Tuning a nanobody against a Bacillus cereus group-specific protein

A methionine lies on the strands of the Bacillus cereus group-specific protein, offering its flexible, oily side chain to a binder, with a tyrosine and a leucine for company. This protein is the target, and the binder is a nanobody. Nothing here comes from an assay: the structures and all effects on binding are a model's predictions.

Target sequence: MNNRRLEFDYKTASCADLGHGLKRYYWMKEIQIVGNEYLDIQLAVQENQAVIGTGFSTHPLQNIYGVGTRPIYQFIMIISLYNAEAANVETKVLLNVWAMAIEWSER

Starting nanobody: QVQLQESGGGLVEAGGSLRLSCLGSGLTSSNDARGWFRQAPGKEREFVASINGNEGATNYADSVKGRFTISRDNAKNTVYLQMSSLKPEDTAVYYCAGFFASPDFVWGQGTQVTVSS

Here is the predicted structure of the unmutated complex.
Amino acid sequence: MNNRRLEFDYKTASCADLGHGLKRYYWMKEIQIVGNEYLDIQLAVQENQAVIGTGFSTHPLQNIYGVGTRPIYQFIMIISLYNAEAANVETKVLLNVWAMAIEWSER
Amino acid sequence: QVQLQESGGGLVEAGGSLRLSCLGSGLTSSNDARGWFRQAPGKEREFVASINGNEGATNYADSVKGRFTISRDNAKNTVYLQMSSLKPEDTAVYYCAGFFASPDFVWGQGTQVTVSS
């Protein structure tokens, strides 16, 4: 079974410049996850950056858990979410996700 | 402190239009994500629309798609919700919300929209 994947990239992000080459990217999107299913969230920053932190929250709080994170490249992270509701229950929620990135592609 | 202030609510007849405004103050960046939510009496607060900062990507709840338009004016730190073809079911307190670098999530105080039949 393939996890459904939502893709976010820096072109659609809000961005806070924290100085010293450090930036935080964040996205807000309404999502729907069926109970007992997984959803992968792919976050891409700029290719000359590395993701050094990531996280999510839902509004309202729901029975949705982050079950793993993994890099694809230094500038792409995946967060895997799981909806712990019963299999036929659909959960609609506002997802906030963020990635903290640092300048990386030194020569 | 980051604060959000809604305005533009009021009483309107069905089929009418209103424009809500969400003014941000205390912002450290003009490219924040903002959204509109609404809460009718006895119901849970529900998502209406959102707009991302950089490219202006928008999302809408199915119940308002085609009737409401979210937009922003970064020079004024203001996000708008243009509501058209209003229905009695659109009656609610409308809240602006934003995700900022700090704090994580900020809500406005809300503005009442009442749609009479």

Numbering runs sequentially along each chain, not by an antibody scheme, and residues belong to the nanobody unless marked as the target's. At the start, the binding loops CDR1 and CDR2 hydrogen-bond along target residues Thr12 to Cys15. CDR3 lies against the target's Tyr26, Met28, His59, Leu94, Asn96 and Trp98, and the framework's Phe37, Phe47 and Trp107 add packing.

1. Changing Ala101 to Phe and Phe105 to Val, both in CDR3, gives a mutant that ranks worse than the start. Ala101 has a backbone hydrogen bond to target Arg24, while Phe105 covers the target's Met28, His59, Leu94 and Asn96. The pair shifts bulk along the loop, but the mutant has no reliable pose, and neither change can be blamed alone.

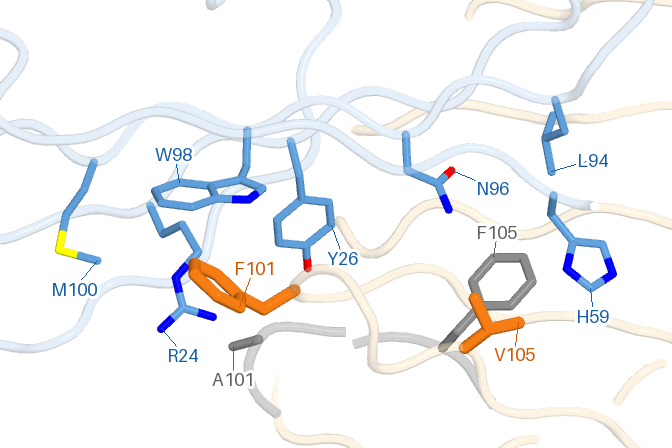
Ala101 to Phe and Phe105 to Val, overlaid on the earlier pose near target Arg24, His59 and Leu94, with old side chains gray, new ones orange and target residues blue. In every panel, a dashed line is a polar contact in that particular model; some don't hold up in repeat predictions, and the text doesn't count them.

2. With Gly53 to Leu and Asn59 to Tyr in CDR2, predicted affinity is lower. Gly53 bonds through its backbone to target Ser14, and Asn59 only grazes target Lys29. Glycine allows backbone shapes that leucine resists, which may matter here, though the new contacts are uncertain.

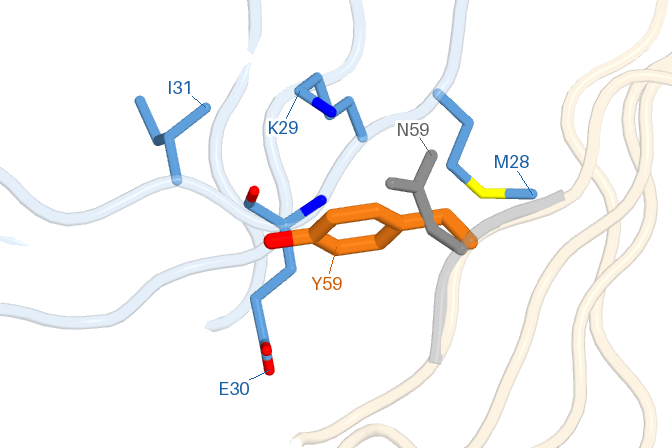
Asn59 to Tyr, overlaid on the earlier pose beside target Lys29 and Glu30.

3. Asn54 to Asp in CDR2, together with Ala101 to Asn, is expected to hurt. Asn54 uses both backbone and side chain to bond with the backbone of target Ala13. Aspartate's side chain cannot donate a hydrogen bond, but without a dependable pose, the new asparagine near target Arg24 is just as plausible a cause.

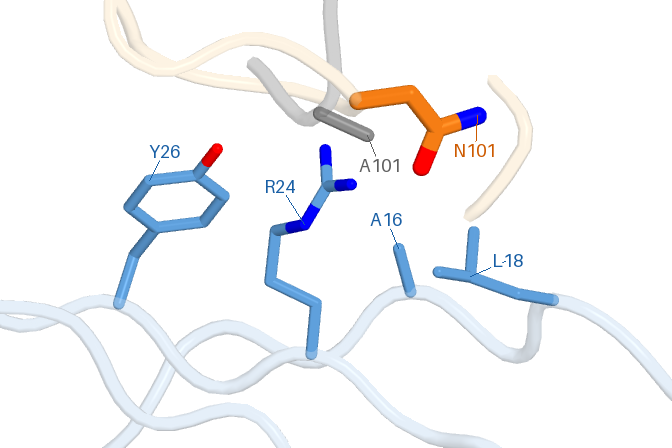
Ala101 to Asn, with target Arg24 and Tyr26.

4. The mutant carrying Asn31 to Asp in CDR1 and Phe100 to Tyr in CDR3 is predicted to bind worse. Asn31 makes a backbone hydrogen bond to target Ser14 and rests on target Cys15, whereas Phe100 hardly reaches target Tyr26. A charge at the closer contact could be costly, although the model cannot place this mutant securely.

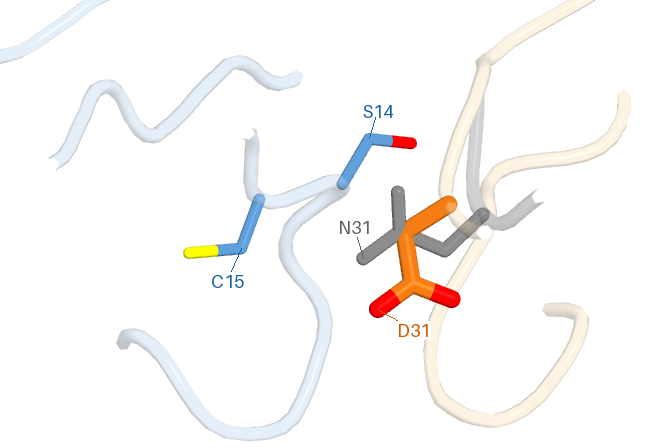
Asn31 to Asp beside target Ser14 and Cys15.

5. When Ala33 changes to Phe in CDR1 and Glu55 to Ala in CDR2, the modelled interface deteriorates. Ala33 touches target Met28 and bonds through its backbone to target Ser14; Glu55 lies against target Lys11. No firm pose emerges, so a poorly fitting ring and a lost charge attraction both remain possible.

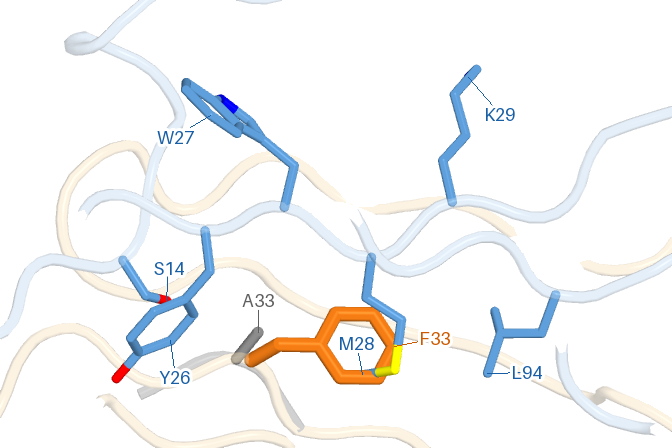
Ala33 to Phe, overlaid on the earlier pose among target Ser14, Tyr26, Met28 and Leu94.

6. Asn52 to Ala in CDR2 with Phe100 to His ranks worse, leaving the start as the best design so far. Asn52 sits against target Thr12 and hydrogen-bonds to its backbone. A methyl group cannot make that bond, a plausible cost, though the pose is unresolved and the histidine may contribute.

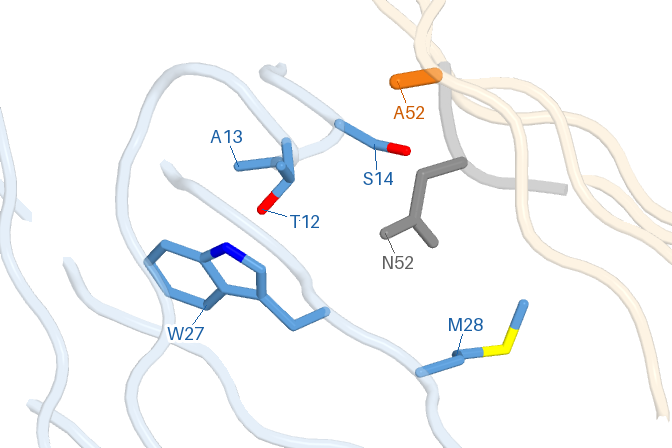
Asn52 to Ala, with target Thr12, Ala13 and Ser14.

7. With Ala33 to Trp and Ala101 to Phe, the modelled interface improves, and both changes are carried forward. Trp33 keeps alanine's contacts, reaches target Leu94 and adds a backbone hydrogen bond to target Tyr26. Phe101 trades the backbone bond to target Arg24 for packing against that arginine and target Trp98, both good partners for an aromatic ring. Elsewhere, Asp32 and the Phe99 backbone gain bonds to target Tyr26, and Phe99 meets target Met28, while Ser29 loses its bond to target Cys15 and Phe47 leaves target Leu94. The loops appear to settle differently, and the credit belongs to the pair.

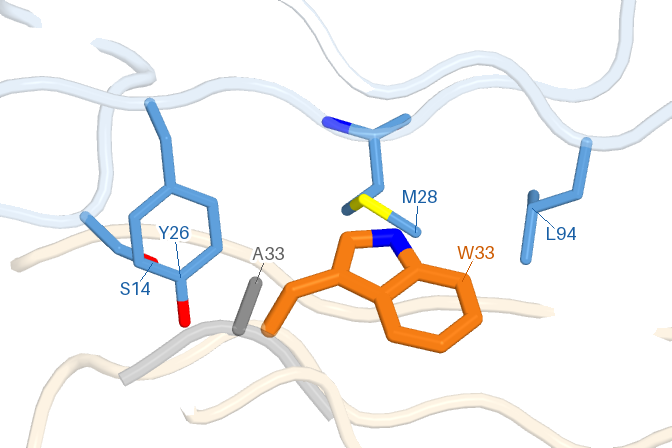
Ala33 to Trp among target Ser14, Tyr26, Met28 and Leu94.

8. Asp32 to Glu and Trp33 to Pro, neighbours in CDR1, lower the predicted affinity relative to mutant 7. Both original residues hydrogen-bond to target Tyr26. Glutamate moves the acid outward, and proline lacks both a backbone NH and a broad aromatic face. Either could disturb the loop, but there is no trustworthy pose to check.

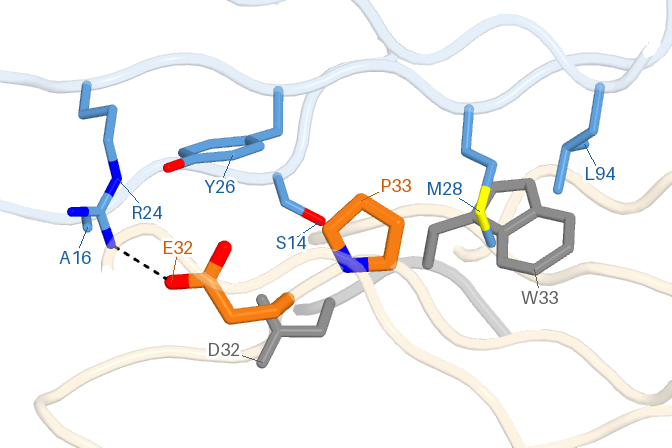
Asp32 to Glu and Trp33 to Pro, with target Ser14, Tyr26 and Met28.

9. On its own, Phe101 to Asp is expected to hurt. An acid beside target Arg24 might seem attractive, but it replaces a ring that lies against both that residue and target Trp98. Although the new contacts are unknown, the result suggests that this spot values packing above an opposite charge.

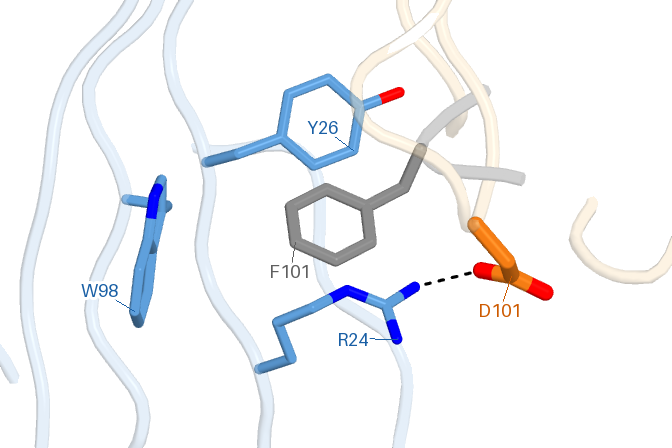
Phe101 to Asp near target Arg24, Tyr26 and Trp98.

10. The single change Phe105 to Gln ranks far worse. In the best design so far, this ring contacts the target's Met28, His59 and Leu94. The mutant cannot be positioned with confidence, but a polar amide probably suits this largely oily patch poorly, since burial would cost it hydrogen bonds to water.

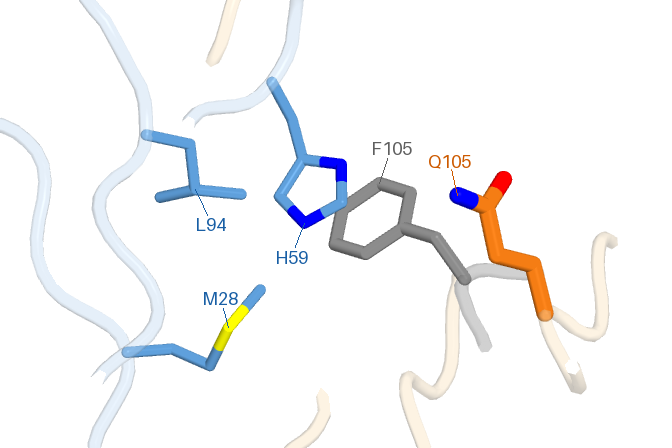
Phe105 to Gln, with target Met28, His59 and Leu94.

11. Combining Asn31 to Gln with Phe100 to Leu gives a nanobody predicted to bind worse. In mutant 7, Asn31 bonds to target Ser14 through its backbone and to the backbone of target Cys15 through its side chain. A longer amide may overshoot, though the uncertain pose and the second change leave this unproven.

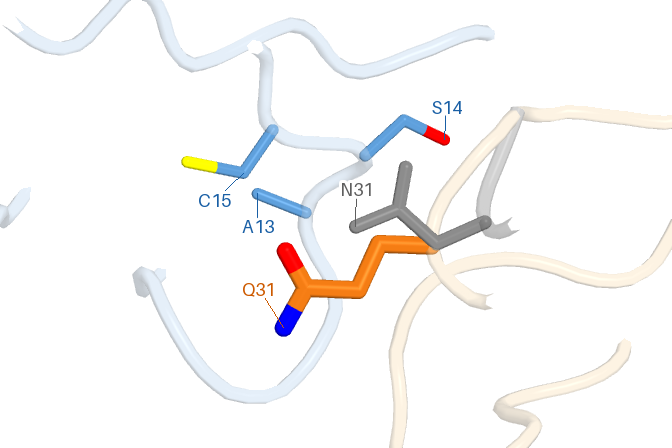
Asn31 to Gln beside target Ala13, Ser14 and Cys15.

12. Asn31 to Asp, this time alone, ranks worse. Aspartate has nearly the same shape as asparagine, but is charged and has no side-chain NH. The model offers no secure pose; a reasonable inference is that the backbone of target Cys15 favors a neutral hydrogen-bond donor.

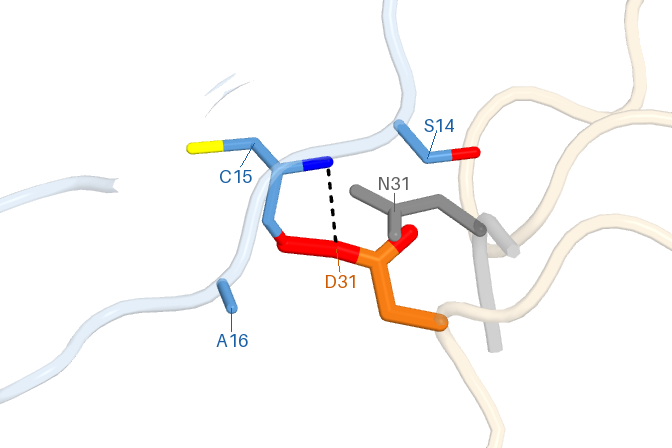
Asn31 to Asp, with target Ser14, Cys15 and Ala16.

13. After Trp33 changes to Phe, predicted affinity is far lower. Tryptophan spans the target's Met28 and Leu94 while its backbone bonds to the target's Ser14 and Tyr26. Phenylalanine's placement is unresolved, but being aromatic is evidently not enough: the size of the double ring, or its NH, probably matters.

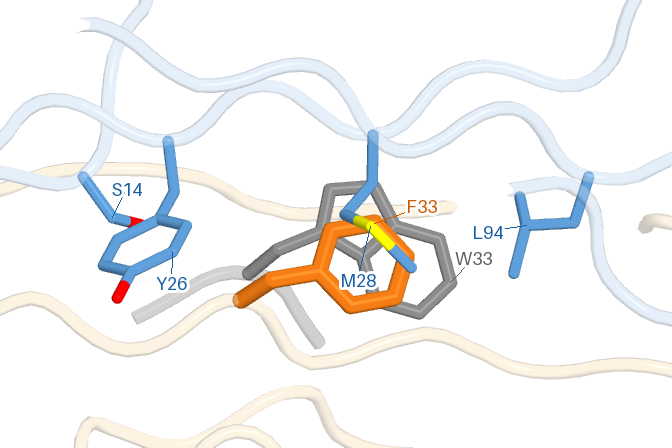
Trp33 to Phe among target Ser14, Tyr26, Met28 and Leu94.

14. With Asp32 to Trp and Gly53 to Lys, the modelled interface deteriorates sharply. The first removes the acid that bonds to target Tyr26, and the second puts a long, charged chain where glycine skims the target's Ala13 and Ser14. Crowding or the lost bond could be responsible, and no reliable pose distinguishes them.

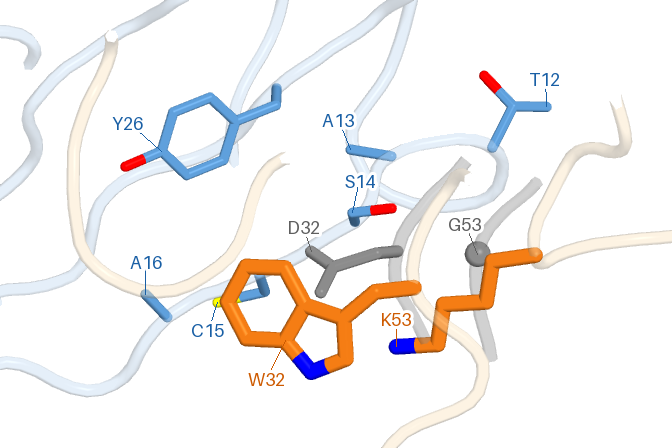
Asp32 to Trp and Gly53 to Lys, with target Ala13, Ser14 and Tyr26.

15. The mutant with Asn52 changed to Gln is predicted to bind far better and becomes the best design so far. Asparagine bonds to target Ser14 and the backbone of target Thr12. Glutamine gives up the latter bond, keeps the former, nestles against the target's Ser14 and Trp27, and bonds to the target backbone at Tyr26 and Met28. One extra methylene apparently carries the amide within reach of another strand, whose backbone offers well-ordered partners.

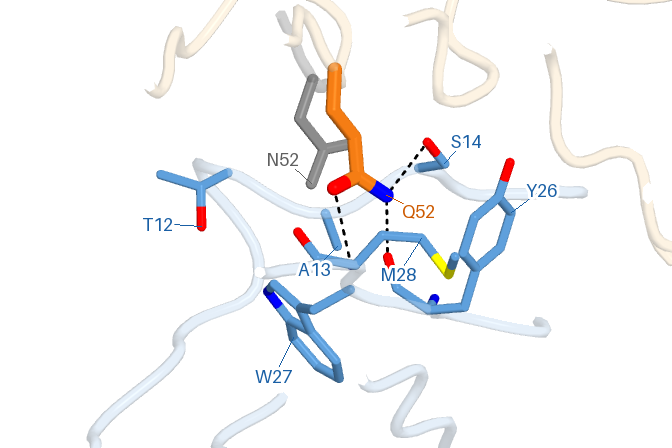
Asn52 to Gln among target Thr12, Ser14, Tyr26, Trp27 and Met28.

16. Glu55 to Tyr, paired with Phe99 to Gly in CDR3, ranks worse than mutant 15. Tyr55 leans on target Lys11, which glutamate by now only brushes. Gly99 retains the backbone bond to target Tyr26 but loses the ring's packing against the target's Tyr26, Met28, His59 and Asn96, and Gln52 stops packing against target Ser14. The missing ring probably outweighs anything the tyrosine adds.

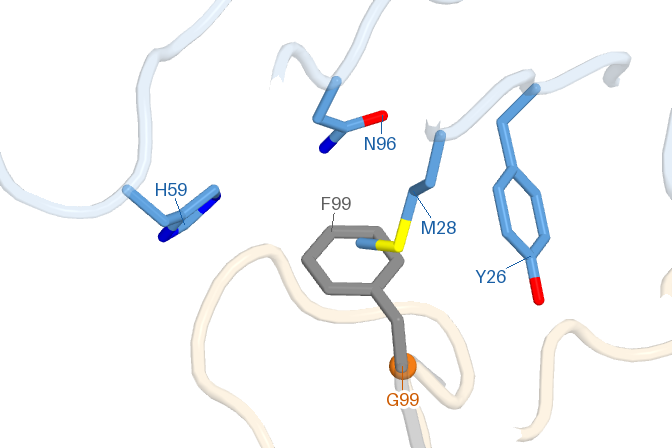
Phe99 to Gly, with target Tyr26, Met28, His59 and Asn96.

17. Changing Trp33 to Leu is expected to hurt greatly. Leucine is hydrophobic, but presumably too small to cover the target's Met28 and Leu94 as tryptophan does. Its contacts cannot be read reliably, yet the result agrees with mutant 13 in pointing to a specific need for the indole ring.

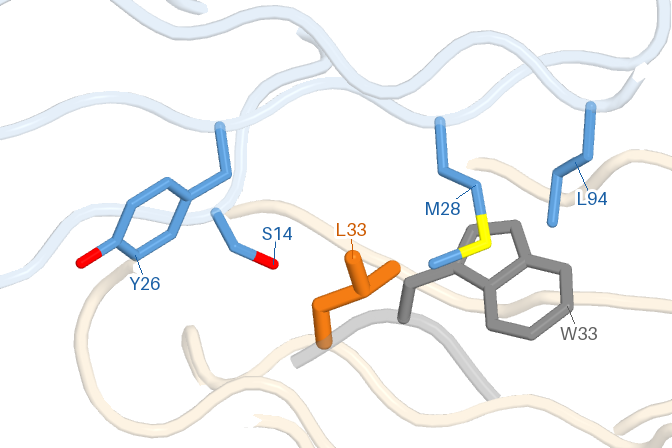
Trp33 to Leu near target Tyr26, Met28 and Leu94.

18. For Asn31 to Arg with Gln52 to Val, predicted affinity is much lower. Both original amides bond to the target's backbone, Asn31 at Cys15 and Gln52 at Tyr26 and Met28. Valine's side chain cannot hydrogen-bond, and arginine is far longer than asparagine. Both anchors may be lost, though no dependable pose confirms it.

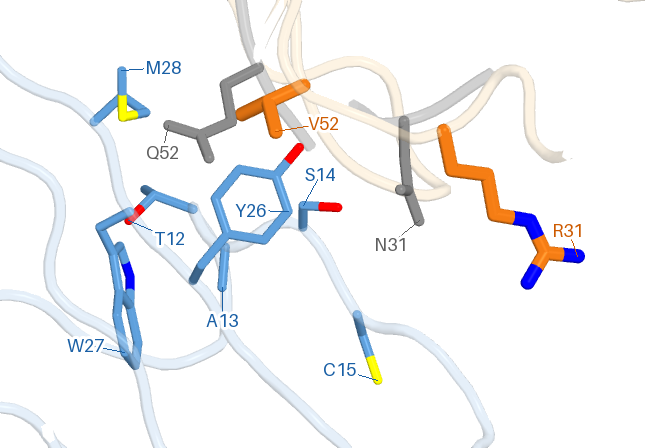
Asn31 to Arg and Gln52 to Val, with target Ser14, Cys15, Tyr26 and Met28.

19. Asn54 to Phe with Phe105 to Val ranks better than mutant 15, and both changes are kept. Asn54 only grazes target Ala13, and Phe54 is similarly peripheral at the target's Ala13 and Cys15. Val105 contacts target His59 in place of the target's Met28 and Leu94, while Phe37 gains packing on that leucine. These contacts do not clearly explain the gain. Val105 also appears in the lower-ranked mutant 1, so context seems to matter; perhaps Trp33 now covers enough of the oily patch to make Phe105 dispensable.

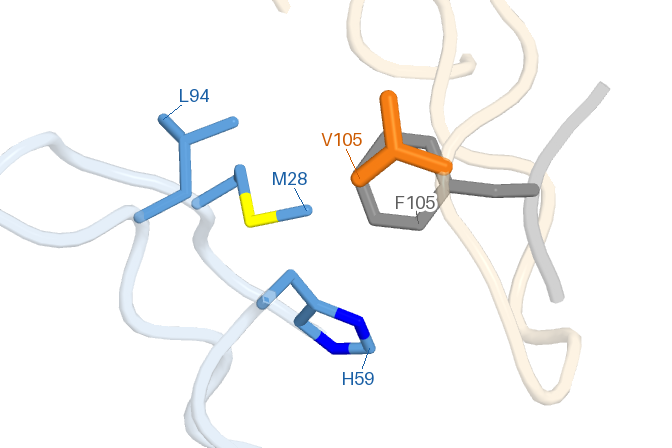
Phe105 to Val beside target Met28, His59 and Leu94.

Mutant 19 is the best design overall. It ranks far better than the start and has a confidently predicted interface, carrying Ala33 to Trp, Asn52 to Gln, Asn54 to Phe, Ala101 to Phe and Phe105 to Val.

Final sequence: QVQLQESGGGLVEAGGSLRLSCLGSGLTSSNDWRGWFRQAPGKEREFVASIQGFEGATNYADSVKGRFTISRDNAKNTVYLQMSSLKPEDTAVYYCAGFFFSPDVVWGQGTQVTVSS

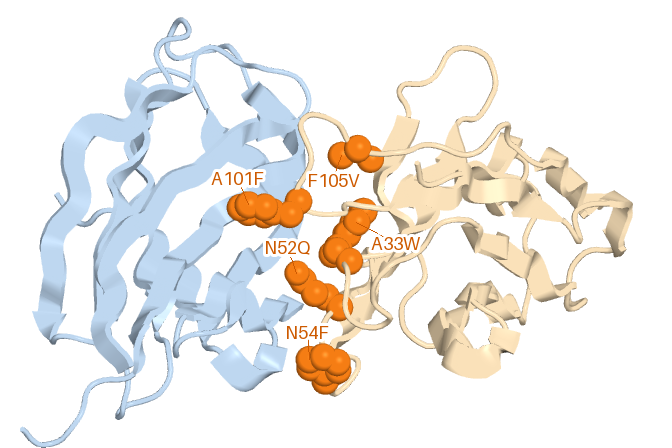
The whole final complex, with the target pale blue, the nanobody pale orange and side chains that differ from the start as orange spheres.

The predictions favor a binder that covers the target's hydrophobic surface with rings and meets its exposed backbone with neutral amides of suitable length. Trp33 lies over the target's Met28 and Leu94 and, in the final model, also bonds to that methionine's backbone. Phe99 spans the target's Tyr26, Met28, His59 and Asn96, and Phe101 meets its Arg24, Tyr26 and Trp98. The favored amides are glutamine at 52, the clearest single gain, and asparagine at 31, while Asp32 supplies a bond to target Tyr26. Position 105 appears to need a nonpolar side chain, with size depending on context.

The predictions argue against replacing Trp33 with smaller hydrophobic residues, placing aspartate at 31 or 101, or putting glutamine at 105. Less certainly, because the evidence comes from paired changes, they also disfavor adding bulk at Gly53 and stripping the ring from Phe99.